# Shaping a minibinder against a Mycobacteroides 13E12 repeat protein

The target was a 13E12 repeat family protein from Mycobacteroides, possibly just one domain of it. Its binding site was a largely helical surface bordered by loops, and the binder was a 92-residue helical miniprotein. All structures and binding changes here were predicted by a computational model, not observed.

Target sequence: MSSIEVLEASVDAFCAESVEMTASEAVTVMARLEVVQRRLSSRGTGLIPMVTSQASPVELGGTSYADVLSRRLHISKGAARRASPTPNN

Starting binder: SREEEVTNLQFDYQIDQLFLRAARHEAYADNLAPLGDPEFLRVLRRTVETLKRDFEALERAVEASNASPEVRRGLEALRRRVEALVRRVEAS

Computed backbone of the complex, before any changes:
């Protein structure tokens, strides 16, 4: 089982286990979960050069690396939100 | 250059990740802060301050580089959202 598959299984187990918590436990878990998400984001940043050093955009089915990343990752278009900054006022 | 392209991709990814993080903290502020729990409010203020510091670190990295106009526009939109979140949490 690959490390990413183990991680996915652990997330499933966490979600199933974390349905019964006291308020104090939940706050503690939320704080720790934010740290975990920050660590995962940092790892994701580090994966970008691994992609770009080993494959061209065409080999990945896109017109540019930006195109590949936005489409393959199903990331909402943060760039579109950035290009249309409408603050909540 | 290839190095500039990779750096801009990393900046775009980091900006998107901070947008998602800001959105989560807005949800905490919308749904949990009104409950008035002092421990939760202390945690919320701490995590928003960490978010602000991480944004400022990214801002410094972008300013120290030859970042694309798209990255710079994204950073500005992110700044407005983070600053609004900080003001909101400090007022609560």

Each step made substitutions in the binder's running best and was compared against it.

## Along the first and second helices

Phe19→Ala: predicted binding held steady versus the running best. On the binder's first helix, Phe19 had rested against target Arg82, whereas alanine made no lasting contact. That interaction seemed dispensable, and the starting design stayed in place.

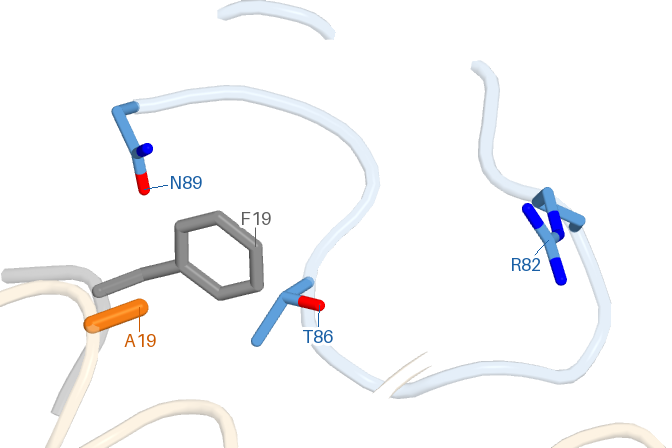
Phe19→Ala near target Arg82, with the old side chain gray, the new one orange and target residues blue. Dashes in these pictures mark polar contacts in a single prediction; the text goes by what most predictions agree on, which may be fewer bonds.

Leu9→Phe with Arg73→Ala was expected to weaken binding. Leu9 had nestled among target Ile48, Tyr65, Ala66 and Leu69, while Arg73, on the binder's third helix, had no stable contact. The variant could not be placed reliably and was dropped. A rigid ring may have crowded that hydrophobic pocket, though neither substitution was isolated.

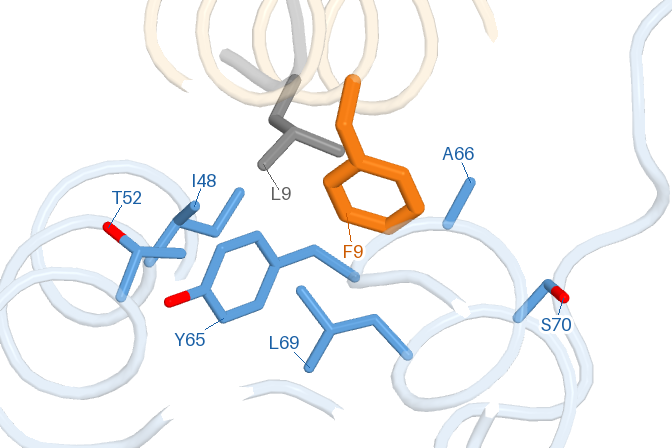
Leu9→Phe among target Ile48, Tyr65, Ala66 and Leu69.

The Phe40→Leu substitution was roughly neutral for predicted affinity. Both side chains met target Val27 from the second helix, although the binder shifted position. A smaller hydrophobe apparently sufficed, but offered no advantage, so phenylalanine stayed.

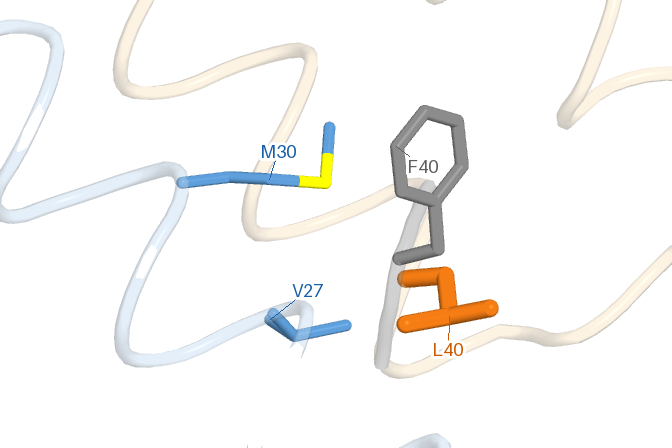
Phe40→Leu beside target Val27 and Met30.

Gln17→Leu plus Gly74→Tyr gave a predicted affinity loss. Leucine still touched target Ser41 but could not replace glutamine's hydrogen bond to it; binder position 74 made no lasting contact either way. Binder Val43 gained target Ala31, but Val6 lost target Pro49 and Gln10 lost target Thr45. The missing polar contacts may explain the decline, and neither substitution was kept.

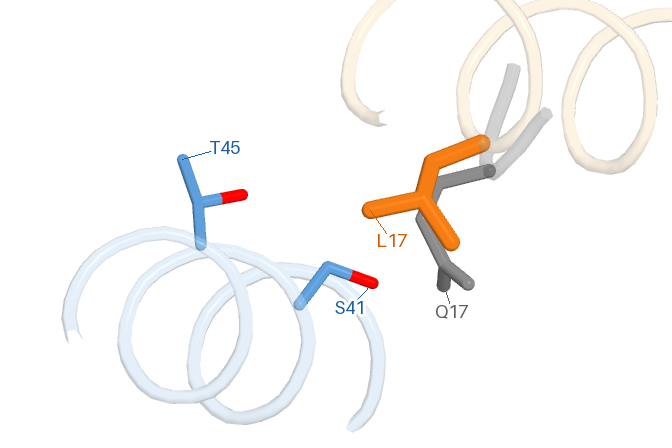
Gln17→Leu near target Ser41 and Thr45.

With Arg2→Met and Arg46→Phe, the binder's engagement was predicted to be enhanced. Arg2 had hydrogen-bonded to the backbone of target Thr52; methionine instead lay against both Thr52 and Tyr65. On the second helix, Arg46 had grazed target Ala31, and phenylalanine made no stable contact. Methionine's flexible, nonpolar chain was the more visible explanation, though the pair was never separated. Both were carried forward.

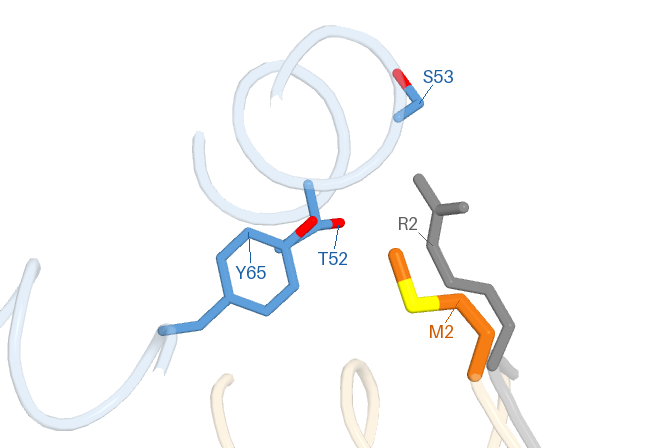
Arg2→Met beside target Thr52 and Tyr65.

## The hydrophobic patches and their charged surroundings

Tyr13→Arg with Gln17→Leu: predicted binding deteriorated sharply. In the running best, Tyr13 covered target Gly44, Thr45, Ile48 and Ile75, and Gln17 hydrogen-bonded to target Ser41. No dependable placement emerged for the variant, which was discarded. Putting a charge on a largely nonpolar patch while removing a nearby hydrogen bond was a plausible cause.

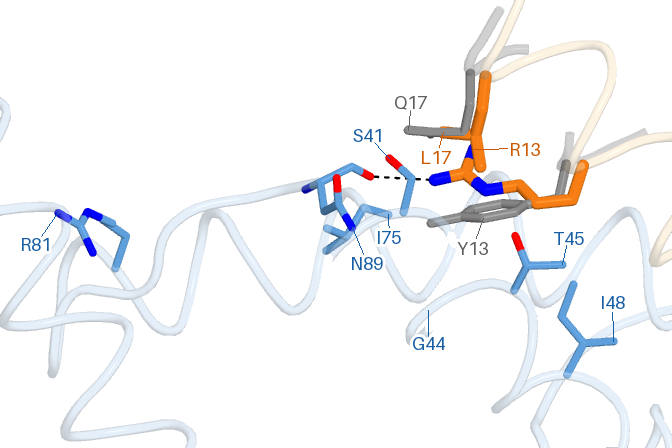
Tyr13→Arg and Gln17→Leu near target Ser41, Gly44, Thr45, Ile48 and Ile75.

Leu9→Phe with Leu32→Phe was expected to weaken binding greatly. Binder Leu9 had filled the pocket around target Ile48 and Leu69, and Leu32 had touched target Met30. The modelled arrangement was again uncertain, so both leucines stayed. Two setbacks sharing Phe9 suggested a pocket too tight for the ring, without proving it.

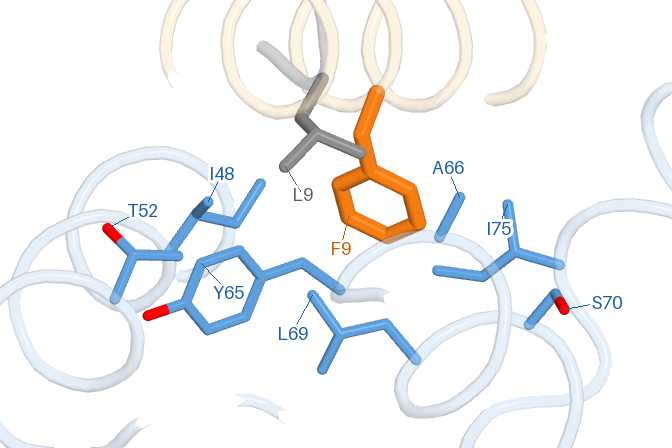
Leu9→Phe surrounded by target Ile48, Tyr65, Ala66 and Leu69.

The Glu5→Arg and Phe40→Trp substitutions reduced predicted affinity and were dropped. Glu5 had leaned on target Tyr65, a contact arginine did not maintain. Phe40 now reached target Val27 and Met30, but tryptophan kept only Val27, so the larger ring brought no additional partner. Either loss could have mattered.

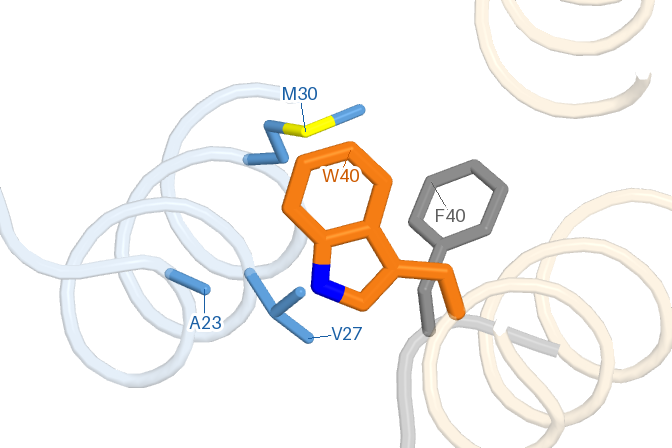
Phe40→Trp near target Val27 and Met30.

Arg21→Lys plus Glu70→Leu produced a predicted affinity loss. Arg21 had lain against target Arg38 despite their like charges, whereas lysine only brushed target Glu34. On the third helix, leucine gave up Glu70's contact and backbone hydrogen bond with target Gly78. Binder Tyr28 also stopped resting on Glu34. Easing the repulsion apparently did not repay these losses, and the pair was left behind.

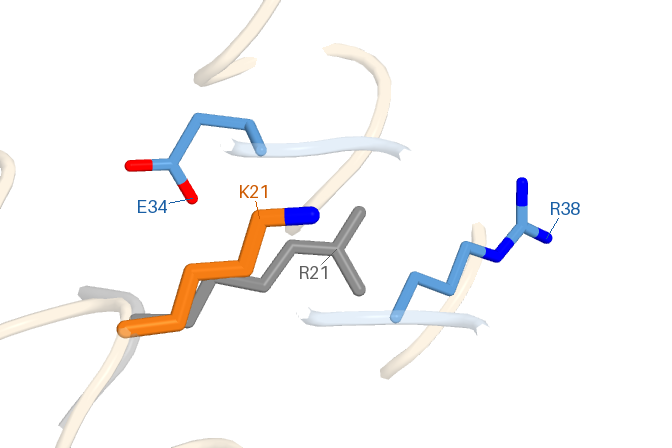
Arg21→Lys near target Glu34 and Arg38.

With Val6→Ala and Tyr13→Val, engagement was predicted to be severely impaired. Val6 had touched target Pro49 and Thr52, and Tyr13 had spanned the patch between target Gly44 and Ile75. The variant had no reliable placement and was set aside. Shrinking both side chains probably removed too much buried surface.

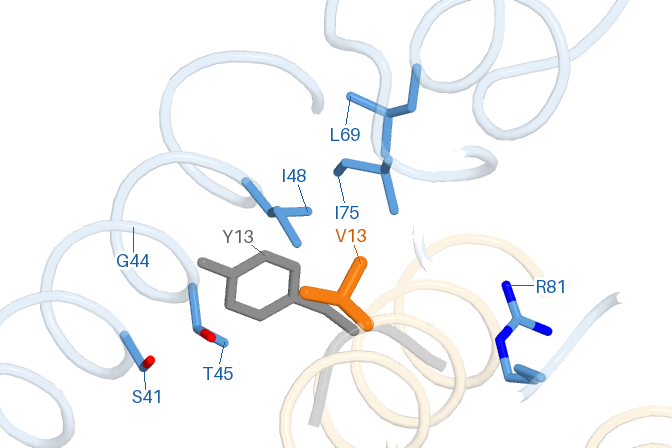
Tyr13→Val facing target Gly44, Thr45, Ile48 and Ile75.

Met2→Tyr with Arg21→Glu: predicted binding deteriorated, so neither was kept. Tyrosine hydrogen-bonded to target Thr52 but gave up methionine's nonpolar contacts there and at Tyr65. Glu21 formed a salt bridge with target Arg38, yet also sat near the like-charged target Glu34. Reversing the charge thus exchanged one possible repulsion for another.

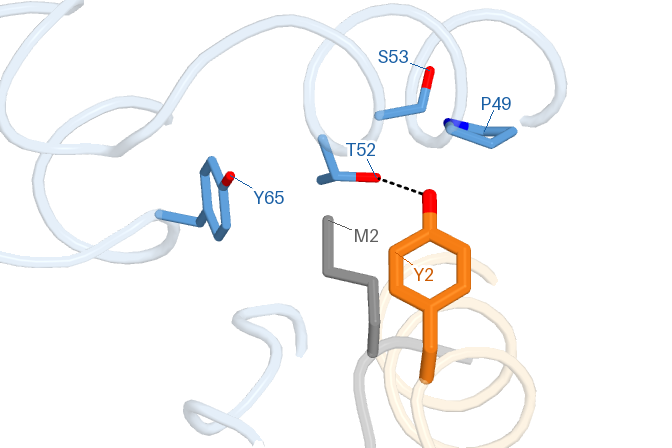
Met2→Tyr near target Thr52 and Tyr65.

## Around target Glu34 and Thr45

His25→Tyr with Tyr28→Trp was expected to improve binding. On the first helix, Tyr25 kept histidine's contact with target Glu34 and added a hydrogen bond. Trp28 covered target Met30 and Glu34 as Tyr28 had, but without its hydrogen bond. Binder Glu39 gained a hydrogen bond to target Ser24, while Leu32 lost Met30. The rings may have divided the work well, one bonding to the carboxylate and the other supplying broad coverage. Together they entered the running best.

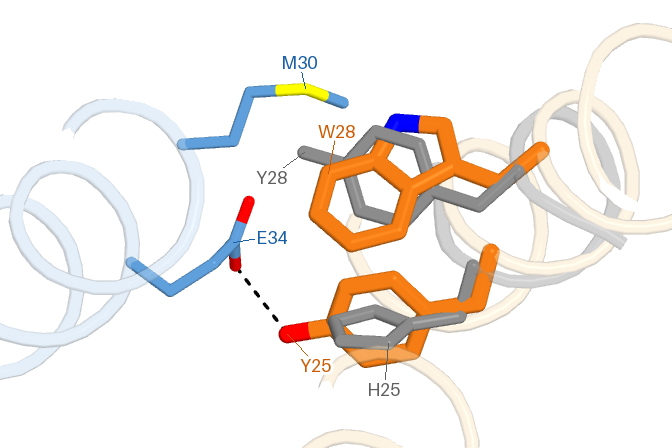
His25→Tyr and Tyr28→Trp beside target Met30 and Glu34.

The Gln10→Phe and Phe19→Leu substitutions greatly reduced predicted affinity. Phe10 touched target Thr45 and Pro49, sacrificing glutamine's hydrogen bond to the Thr45 backbone and its contact with Ile48. Position 19 lost only a glancing touch on target Ala79. The binder shifted: its Asp16 gained Ala79, but Val6, Gln17 and Glu39 lost contacts with target Pro49, Ser41 and Ser24, respectively. Since position 19 had tolerated alanine, Gln10 seemed the costlier loss. Neither substitution stayed.

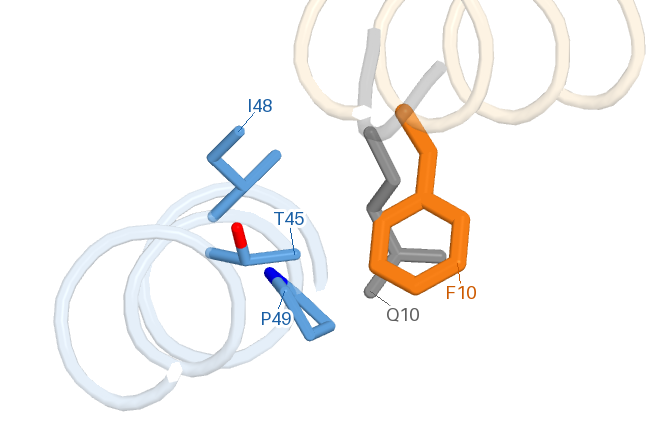
Gln10→Phe near target Thr45, Ile48 and Pro49.

Val43→Met plus Thr47→Leu left predicted affinity about level. On the second helix, methionine retained target Val27 and Ala31 and added Met30, while leucine firmed up a faint contact with target Glu34. Binder Ile15 also reached target Arg82, but the hydrogen bond from Glu39 to target Ser24 disappeared. Gains and losses may have cancelled, and the running best was unchanged.

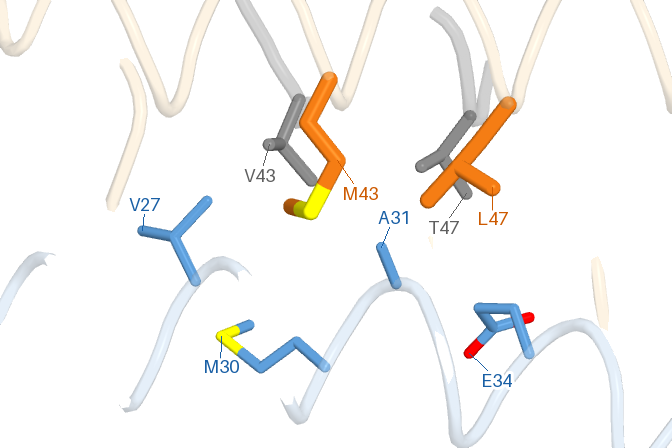
Val43→Met and Thr47→Leu near target Val27, Met30, Ala31 and Glu34.

## The middle of the first helix and its neighbors

With Leu20→Glu and Phe40→Tyr, engagement was predicted to be impaired. Neither residue at position 20 held a target contact, and tyrosine met target Val27 as phenylalanine had. Elsewhere, binder Glu39 lost its hydrogen bond to target Ser24, and Val43 lost target Ala31. The added hydroxyl might have unsettled the second helix's fit, but the cause was unclear. Both were dropped.

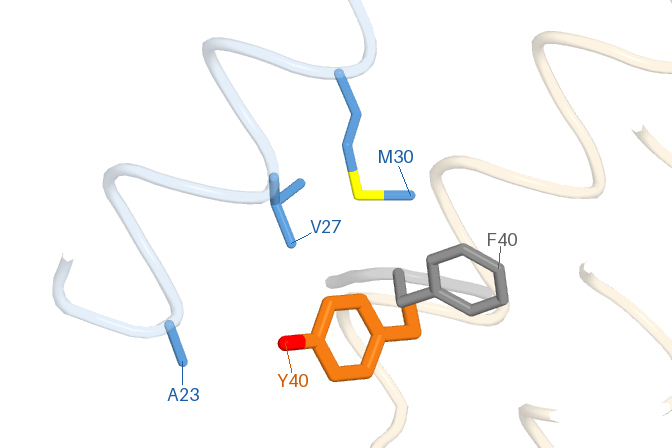
Phe40→Tyr near target Val27 and Met30.

Leu20→Arg: predicted binding improved over the running best. Leucine had no lasting partner, whereas arginine hydrogen-bonded to the backbone of target His74, in a loop. A long side chain ending in hydrogen-bond donors seemed well suited to reaching an exposed carbonyl. This substitution was made alone, so the gain belonged to it, and it was carried forward.

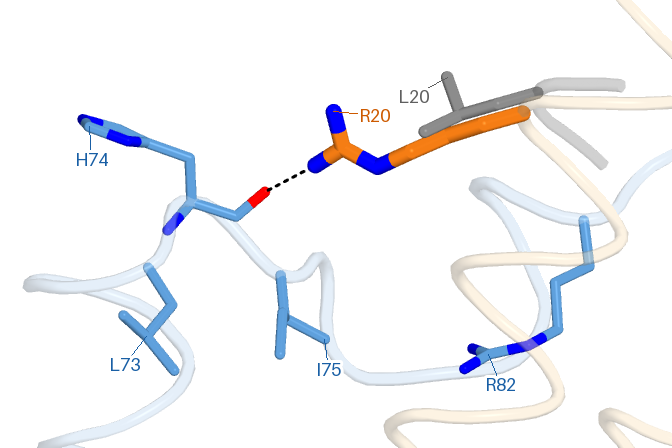
Leu20→Arg near target Leu73, His74 and Ile75.

Gln14→Asn with Arg20→Tyr was expected to weaken binding. Asparagine kept glutamine's contact with target Thr45 and added a hydrogen bond, but tyrosine lost the bond to target His74. Binder Asp16 also parted from target Ile75. Losing hold of the loop probably outweighed the new bond, and the pair was not retained.

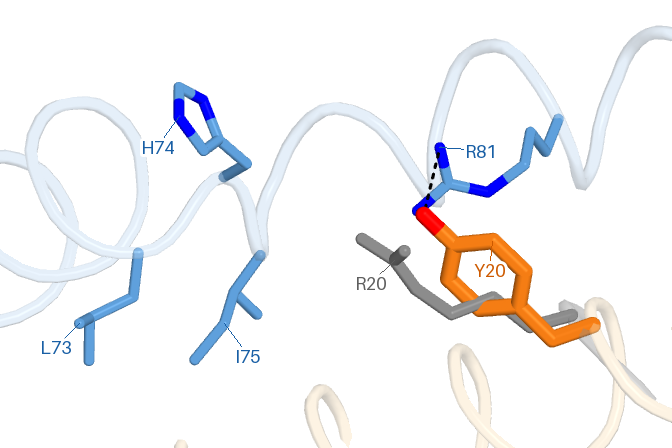
Arg20→Tyr near target His74 and Ile75.

The Gln10→Ile and Arg21→Gln substitutions sharply reduced predicted affinity and were discarded. Isoleucine kept target Ile48 but lost Thr45, including the backbone hydrogen bond. Gln21 removed the like-charge pairing but scarcely reached target Arg38. Binder Thr47 gained target Glu34, while Val6 lost target Pro49. As with phenylalanine, a nonpolar residue at position 10 seemed a poor replacement for the amide.

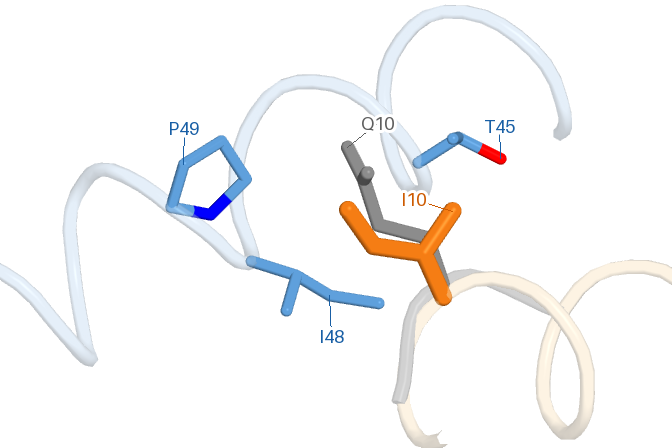
Gln10→Ile near target Thr45, Ile48 and Pro49.

## The assembled interface

The overall best carried Arg2→Met, Leu20→Arg, His25→Tyr, Tyr28→Trp and Arg46→Phe. It was predicted to bind far better than the starting design, with a confidently modelled interface.

Final binder: SMEEEVTNLQFDYQIDQLFRRAARYEAWADNLAPLGDPEFLRVLRFTVETLKRDFEALERAVEASNASPEVRRGLEALRRRVEALVRRVEAS

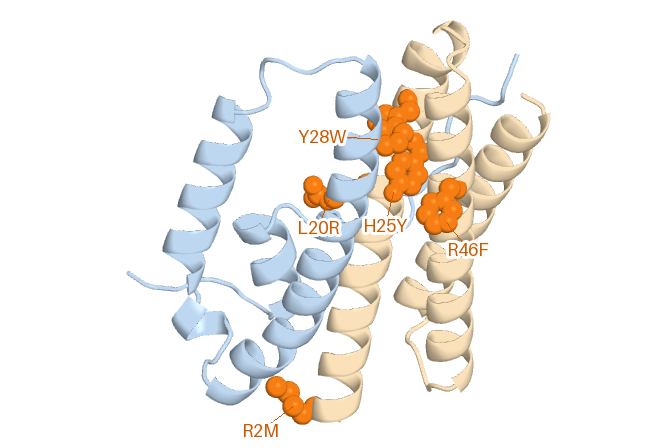
The final complex, with the target pale blue, the binder pale orange and side chains that differ from the start as orange spheres.

The predictions favored a first helix combining fitted hydrophobes with well-placed hydrogen bonds. Binder Met2, Val6, Leu9 and Tyr13 covered the largely nonpolar surface around target Ile48, Pro49, Thr52 and Tyr65. Gln10, Gln17 and Arg20 supplied bonds to the target's Thr45 backbone, Ser41 and His74 backbone, respectively. Aromatics at binder positions 25 and 28 suited the target's Met30 and Glu34 patch, supported by a salt bridge from Arg24 to Glu34. On the second helix, phenylalanine or leucine at position 40 suited target Val27, and Asp54 paired with target Arg38.

The predictions argued against phenylalanine at binder position 9, small or charged residues at 13, nonpolar replacements at 10 and 17, and tryptophan or tyrosine at 40. No variant replacing Arg21 helped, despite its like-charged neighbor. These cautions all came from paired substitutions; the clearest individual preference was for arginine at position 20, reaching the backbone of the target's loop.